# Side chains at the interface of a nucleotidyltransferase minibinder

The target is a nucleotidyltransferase from Cyanobacteriota, or possibly one domain of it.

Target sequence: MKLKDELQQRRDEILAVAQQHGAFNVRIFGSVARGEEREDSDIDFLIDYDLAKISSWFPVGLIQDLEQLLNRKVDVVTTKSLHYFIRDKVIAEAIEL

The site has two main parts. One is a largely hydrophobic stretch that includes target Y49, L51, I54, W57, F58, P59 and V60. The other runs from target K80 to R87 and mixes polar and charged side chains with the rings of H83, Y84 and F85.

The binder has 66 residues, forming two helices joined by a loop.

Starting sequence: HPRIFSEAEKAELLAMMMEVLREQGELADYVDANGMDVDEGEYNAEYNRLYAAFAEVVRLAGEAAQ

A model of the two together, with the target as the first chain:
Amino acid sequence: MKLKDELQQRRDEILAVAQQHGAFNVRIFGSVARGEEREDSDIDFLIDYDLAKISSWFPVGLIQDLEQLLNRKVDVVTTKSLHYFIRDKVIAEAIEL
Amino acid sequence: HPRIFSEAEKAELLAMMMEVLREQGELADYVDANGMDVDEGEYNAEYNRLYAAFAEVVRLAGEAAQ
Repeated sequence: MKLKDELQQRRDEILAVAQQHGAFNVRIFGSVARGEEREDSDIDFLIDYDLAKISSWFPVGLIQDLEQLLNRKVDVVTTKSLHYFIRDKVIAEAIEL
Repeated sequence: HPRIFSEAEKAELLAMMMEVLREQGELADYVDANGMDVDEGEYNAEYNRLYAAFAEVVRLAGEAAQ
């Protein structure tokens, strides 16, 4: 089973963790979204956030909680931080959880 | 060397991150409004400055979260 399918099976847990840190609109992108992950590939999450609700250690706390939940390295990228030249590509490949 | 973060320092780190995030949003809004008219060099300079600021706050927060 591909990692993207495993993440979809656990979407409620992932979304609950994201909400605790003020994040929403959680998507995956990169190698995992394309089904091209290796065993050591990070999971790349694309998120939006509510500035009034972010946690004190945002996004470090979110990353740490997701890594603990998923037992795998995680990176978190916000939509607003995407570089202009890659933004459309990342959004096009992103998979909503 | 290790640091112990007070509640005031935690609030300061949060305020720093909120400012970086706000500025990143403003840059994103600027690009959305101006599209292909954006000066690439000026954009890259500001993008890189904010990326570095974000990374520095994350580094400090990582020390505190350990």

All structures and effects on binding described here come from computation, not experiment. Each variant is made from, and compared with, the best design so far, called the current lead.

## 1. A65G

A65G is predicted to bind worse than the starting design. Binder A65, at the end of helix 2, only grazes target V60 and Q64, and the glycine variant cannot be placed reliably on the target. Losing the methyl group may remove that small contact and loosen the helix end.

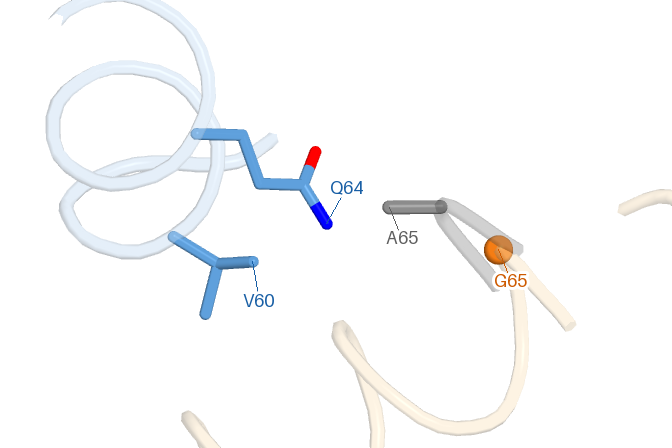
A65G beside target V60 and Q64, with the old side chain in gray, the new one in orange and target residues in blue. In every panel, a dashed line is a polar contact in that particular model; the discussion ignores those that don't recur across predictions.

## 2. Q24R/D32A

With Q24R/D32A, predicted binding is far worse. On helix 1, binder Q24 lies at the edge of target K80 and S81, while binder D32 forms a salt bridge with target R87. No dependable complex emerges after the edits. Either the lost bridge or a new positive charge near target K80 could be responsible.

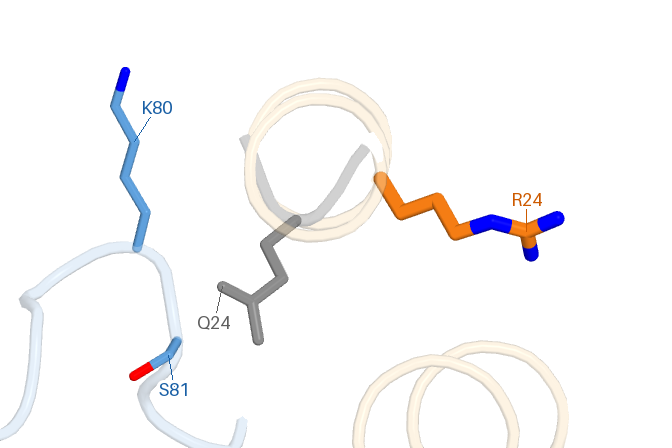
Q24R near target K80 and S81, with the variant overlaid on the earlier design's pose.

## 3. D32P

D32P is predicted to bind far worse, and its position on the target is uncertain. Proline cannot replace the aspartate's salt bridge to target R87. It also lacks the backbone NH used in helical hydrogen bonds, so distortion of helix 1 may add to the cost.

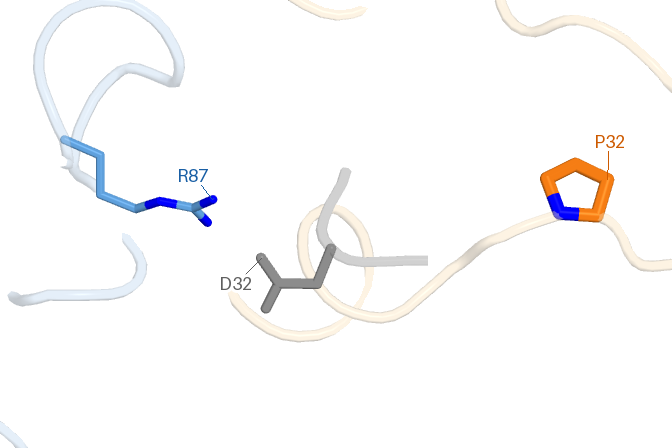
D32P and target R87, with the variant superimposed on the earlier design's pose.

## 4. K10L

K10L makes predicted binding far worse. Binder K10, on helix 1, rests against target W57, whereas the leucine variant has no trustworthy bound arrangement. Leucine usually suits an aromatic neighbor, so this contact alone does not explain the result. The position may need a long side chain with a polar tip.

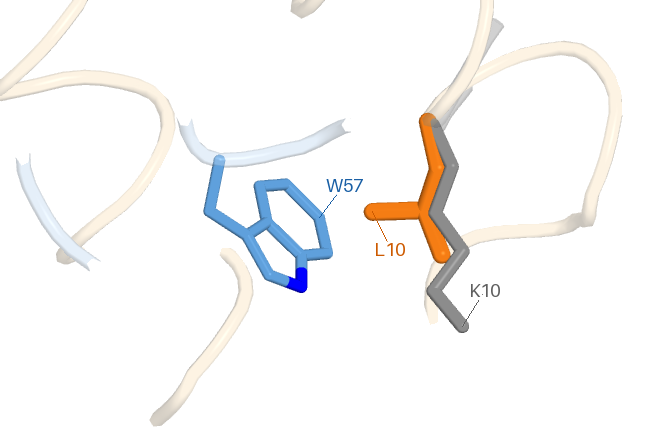
K10L beside target W57, with the variant placed on the earlier design's pose.

## 5. L14R

L14R is predicted to bind about as well as the current lead and is not kept. On helix 1, the leucine contacts target I54 and S56, while the arginine meets S56 and W57. Arginine can lie against an aromatic ring, which may offset the lost contact with isoleucine.

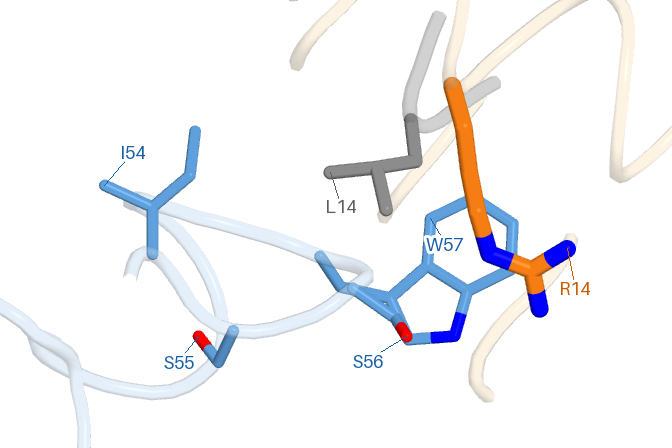
L14R with target I54, S55, S56 and W57.

## 6. A64Y

A64Y leaves predicted binding essentially unchanged, so the starting design remains the current lead. Binder A64, on helix 2, touches target W57, but the tyrosine finds no lasting partner. Binder M36 also loses contact with target Y84. A larger side chain does not necessarily make a larger interface.

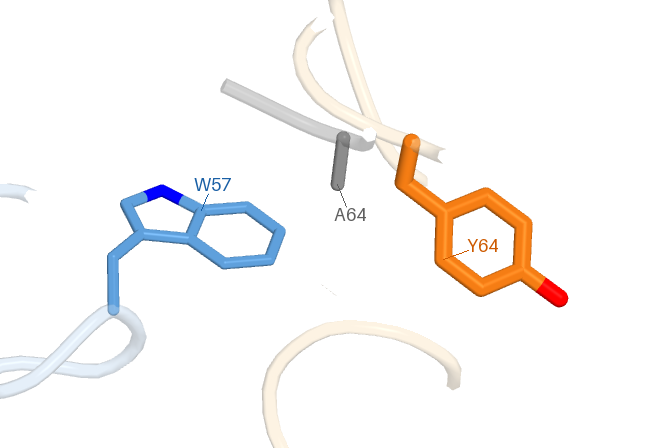
A64Y next to target W57.

## 7. G62K

G62K is predicted to bind better and becomes the current lead. Binder G62, on helix 2, hardly reaches target V60, whereas lysine packs against it. Binder M17 gains contact with target F58, and binder A61 loses target W57. Lysine's hydrocarbon stem probably covers some of the valine, and replacing glycine may also steady the helix.

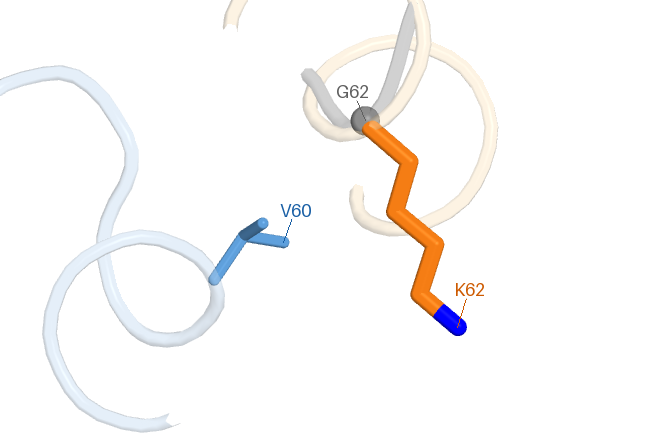
G62K next to target V60.

## 8. M36G/A65L

M36G/A65L is predicted to bind far better, and both edits join G62K in the current lead. Binder L65 packs against target W57, V60 and Q64, where alanine only brushed the last two. In the binder's loop, glycine gives up most of methionine's contact with target Y84. Binder M17 also loses target F58.

The added hydrophobic packing is a plausible cause, but glycine may also let the loop turn more easily. Because the edits arrive together, neither can take the credit alone.

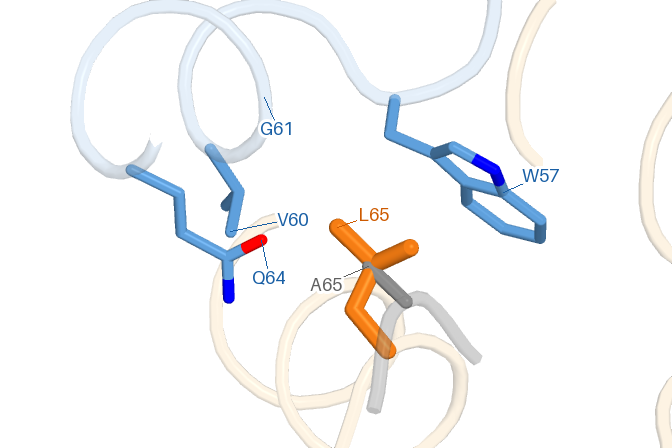
A65L among target W57, V60, G61 and Q64.

## 9. K10L/Y47L

For K10L/Y47L, the prediction is far worse binding, with no reliable placement. In the current lead, binder K10 contacts target S56 and W57. Binder Y47, on helix 2, hydrogen-bonds to the backbone of target S81 and leans on H83. Leucine cannot make that bond, but K10L is already damaging alone in variant 4, so the cost of Y47L is unknown.

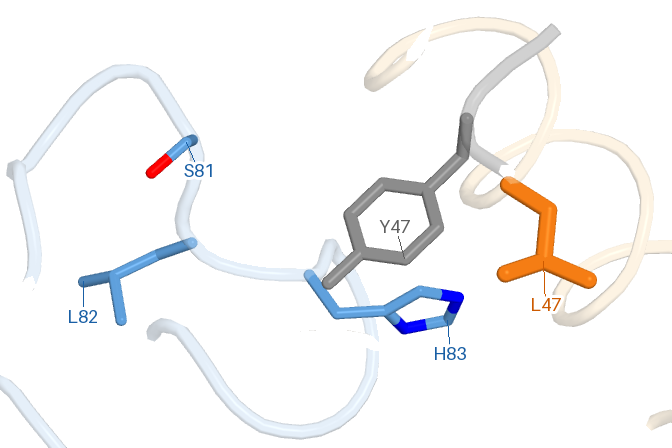
Y47L with target S81, L82 and H83.

## 10. L21F/F54L

L21F/F54L is predicted to bind worse. Binder L21, on helix 1, nestles among target Y49, L51 and F58 and makes a backbone hydrogen bond to Y49. Phenylalanine keeps only F58 and adds target P59. On helix 2, binder F54 covers that proline, but leucine has no stable contact. Exchanging the aromatic and aliphatic side chains seems to spoil the fit, though either edit could dominate.

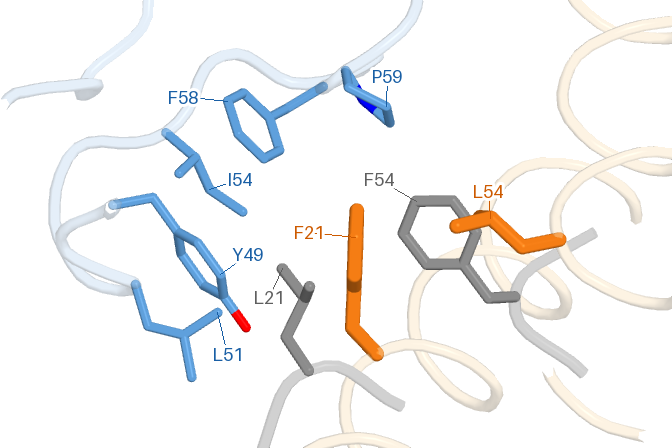
L21F and F54L with target Y49, L51, I54, F58 and P59.

## 11. M18F/D32Q

M18F/D32Q has little effect on predicted binding and is not carried forward. On helix 1, binder F18 contacts target L51 and I54, just as methionine does. Binder Q32 replaces the salt bridge to target R87 with a hydrogen bond. A neutral polar partner may therefore be enough for R87, unless M18F is masking a loss.

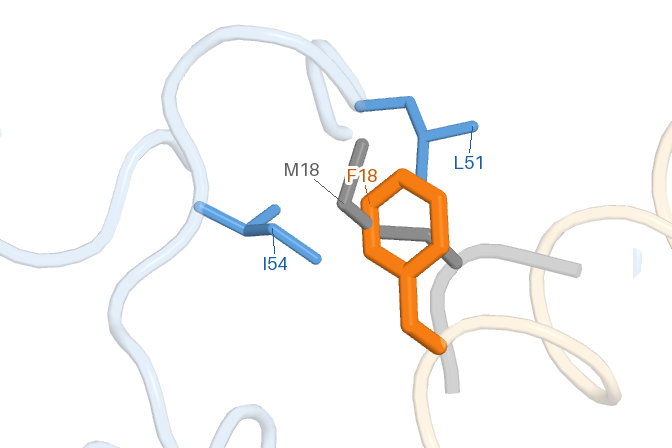
M18F beside target L51 and I54.

## 12. K10E

K10E is expected to bind much like the current lead, which stays in place. Glutamate preserves lysine's packing against target S56 and W57 and adds a hydrogen bond to S56. Taken with K10L, this suggests that a flexible, polar side chain matters more here than the sign of its charge.

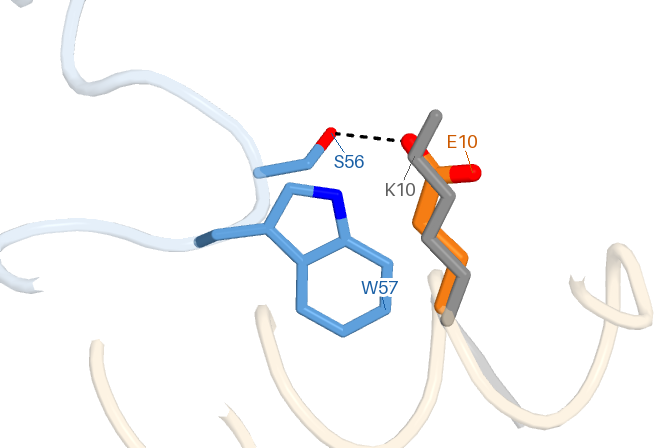
K10E with target S56 and W57.

## 13. L13F

With L13F, predicted binding stays about level, and the edit is set aside. Binder L13, on helix 1, touches target W57, and phenylalanine reaches S56 as well. Binder K10 loses both of those contacts, while binder M17 gains target F58. The ring may simply take over surface that its neighbor already covers.

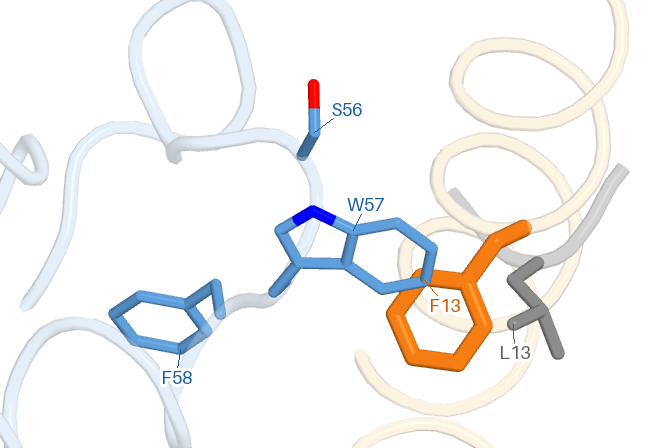
L13F near target S56, W57 and F58.

## 14. G25L/D32L

G25L/D32L is predicted to bind far worse and yields no convincing complex. Binder G25, on helix 1, sits just within reach of target K80, so leucine might crowd that spot. Binder L32 offers target R87 no polar partner. Every variant with a nonpolar residue at position 32 fares badly, although a second edit or proline's backbone effects complicate each case.

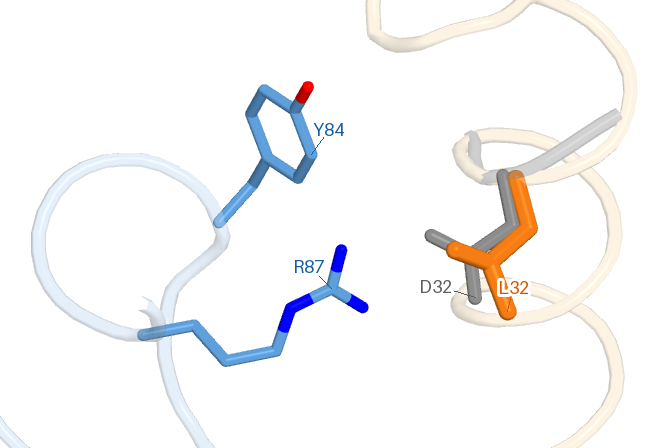
D32L near target Y84 and R87, with the variant overlaid on the earlier design's pose.

## 15. L65Q

L65Q worsens predicted binding. Glutamine keeps leucine's contact with target W57 and hydrogen-bonds to Q64, but it no longer covers target V60, and neither does binder A61. Even with another new hydrogen bond, from the backbone of binder G36 to target Y84, the trade is unfavorable. This single edit supports the inference that hydrophobic packing at position 65 matters.

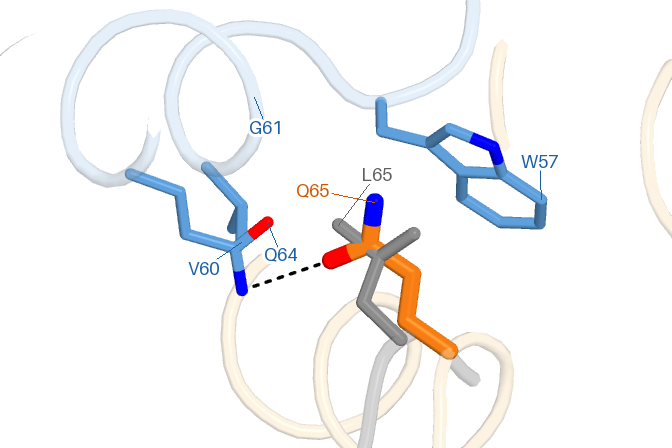
L65Q among target W57, V60, G61 and Q64.

## 16. M17I

M17I is predicted to bind about the same and is not retained. Binder M17, on helix 1, skims target F58 and P59, whereas isoleucine settles against W57. The binder's loop gains backbone hydrogen bonds to target Y84, while binder F5, K10 and L14 lose or exchange contacts. These gains and losses appear to cancel.

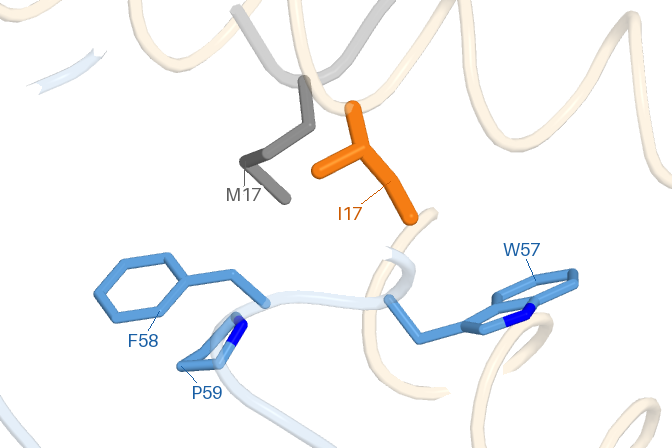
M17I with target W57, F58 and P59.

## 17. L21W/Y43H

Predicted binding is far worse for L21W/Y43H. Tryptophan retains target Y49 and F58 and spreads onto P59, V76, T78 and S81, but loses L51 and the backbone hydrogen bond to Y49. On helix 2, binder H43 keeps tyrosine's contacts with target H83 and Y84, including the hydrogen bond to the Y84 backbone, and adds F85.

Binder F5 and L13 both lose target W57, so the bulky tryptophan may displace helix 1. A cost from Y43H cannot be excluded.

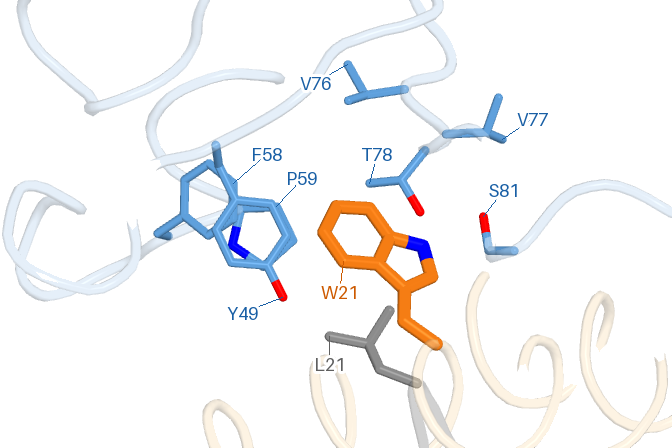
L21W with target Y49, F58, P59, V76, V77, T78 and S81, with the old binder overlaid on the new pose.

## 18. Y47F/V58W

Y47F/V58W is predicted to bind worse. Without the hydroxyl, binder F47 loses the hydrogen bond to the backbone of target S81, though it keeps H83 and adds L82. On helix 2, binder W58 retains valine's contacts with target P59 and V60 and extends to I63. Contacts also shift along helix 1. The missing hydroxyl, the added bulk or both may be responsible.

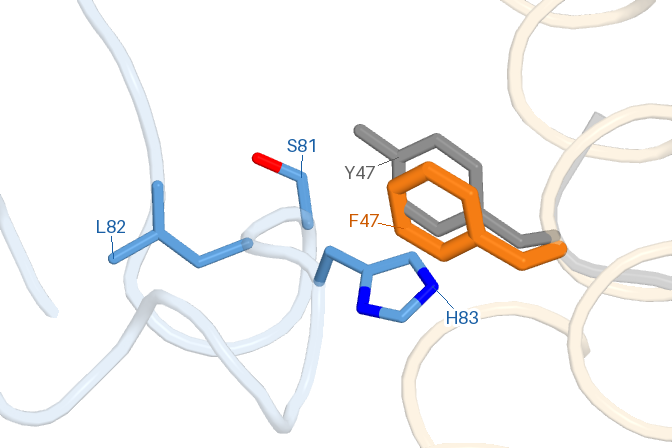
Y47F beside target S81, L82 and H83.

## 19. L14R

L14R is predicted to bind better and is kept. As in variant 5, arginine trades target I54 for W57 while retaining S56. This time binder M17 also gains target P59, while three contacts disappear: binder F5 with target W57, binder K10 with target S56, and the backbone hydrogen bond from binder L21 to target Y49.

These changes do not clearly explain the gain. The same edit is neutral in the starting design, so its value appears to depend on the other edits present.

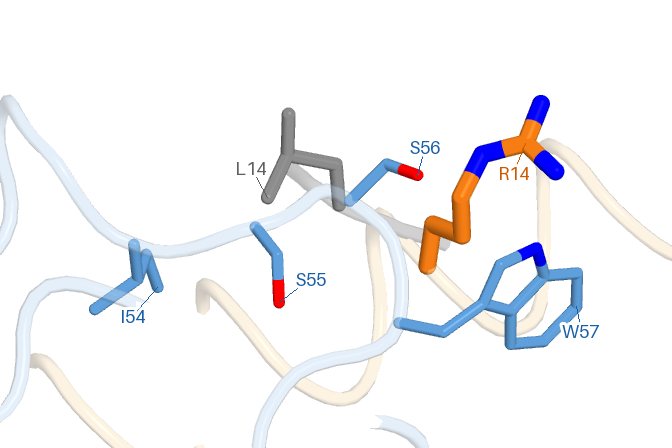
L14R alongside target I54, S55, S56 and W57.

## The final design

The best design overall carries L14R/M36G/G62K/A65L. It is predicted to bind far better than the starting design, and its interface is modelled with confidence.

Final sequence: HPRIFSEAEKAELRAMMMEVLREQGELADYVDANGGDVDEGEYNAEYNRLYAAFAEVVRLAKEALQ

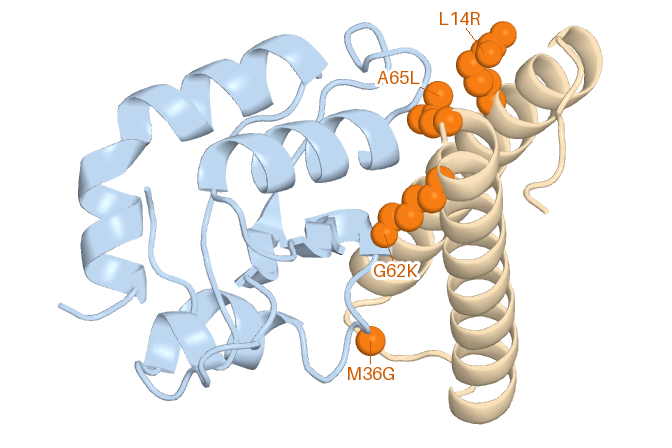
The whole final complex, with the target in pale blue, the binder in pale orange and side chains that differ from the start as orange spheres.

## What this target wants from a binder

The predictions favor close coverage of target W57 and V60. Binder K10, L13 and R14 meet W57 from helix 1, while V58, A61, K62 and L65 cover V60 from helix 2, with the last position and A61 also reaching W57. Leucine is preferred to glutamine at 65, and lysine to glycine at 62. Position 10 accepts a long polar side chain of either charge.

Nearby, binder M18, L21 and F54 supply hydrophobic contacts to target Y49, L51, I54, F58 and P59. The favored combination has leucine at 21 and an aromatic ring at 54.

At the other part of the site, the predictions favor a polar partner for target R87, either aspartate or possibly glutamine at binder position 32. Binder Y43 and Y47 lie against the target's rings, binder N44 hydrogen-bonds to target H83, and the binder's loop glycines offer their backbone to target Y84.

The predictions argue against leucine at binder position 10, nonpolar residues at 32 and glycine at 65. Large aromatics at 21 or 58 and replacements for the tyrosines at 43 and 47 also call for caution, although that evidence comes only from paired edits. Extra contacts alone do not ensure better predicted binding, since a new side chain can cost its neighbors theirs.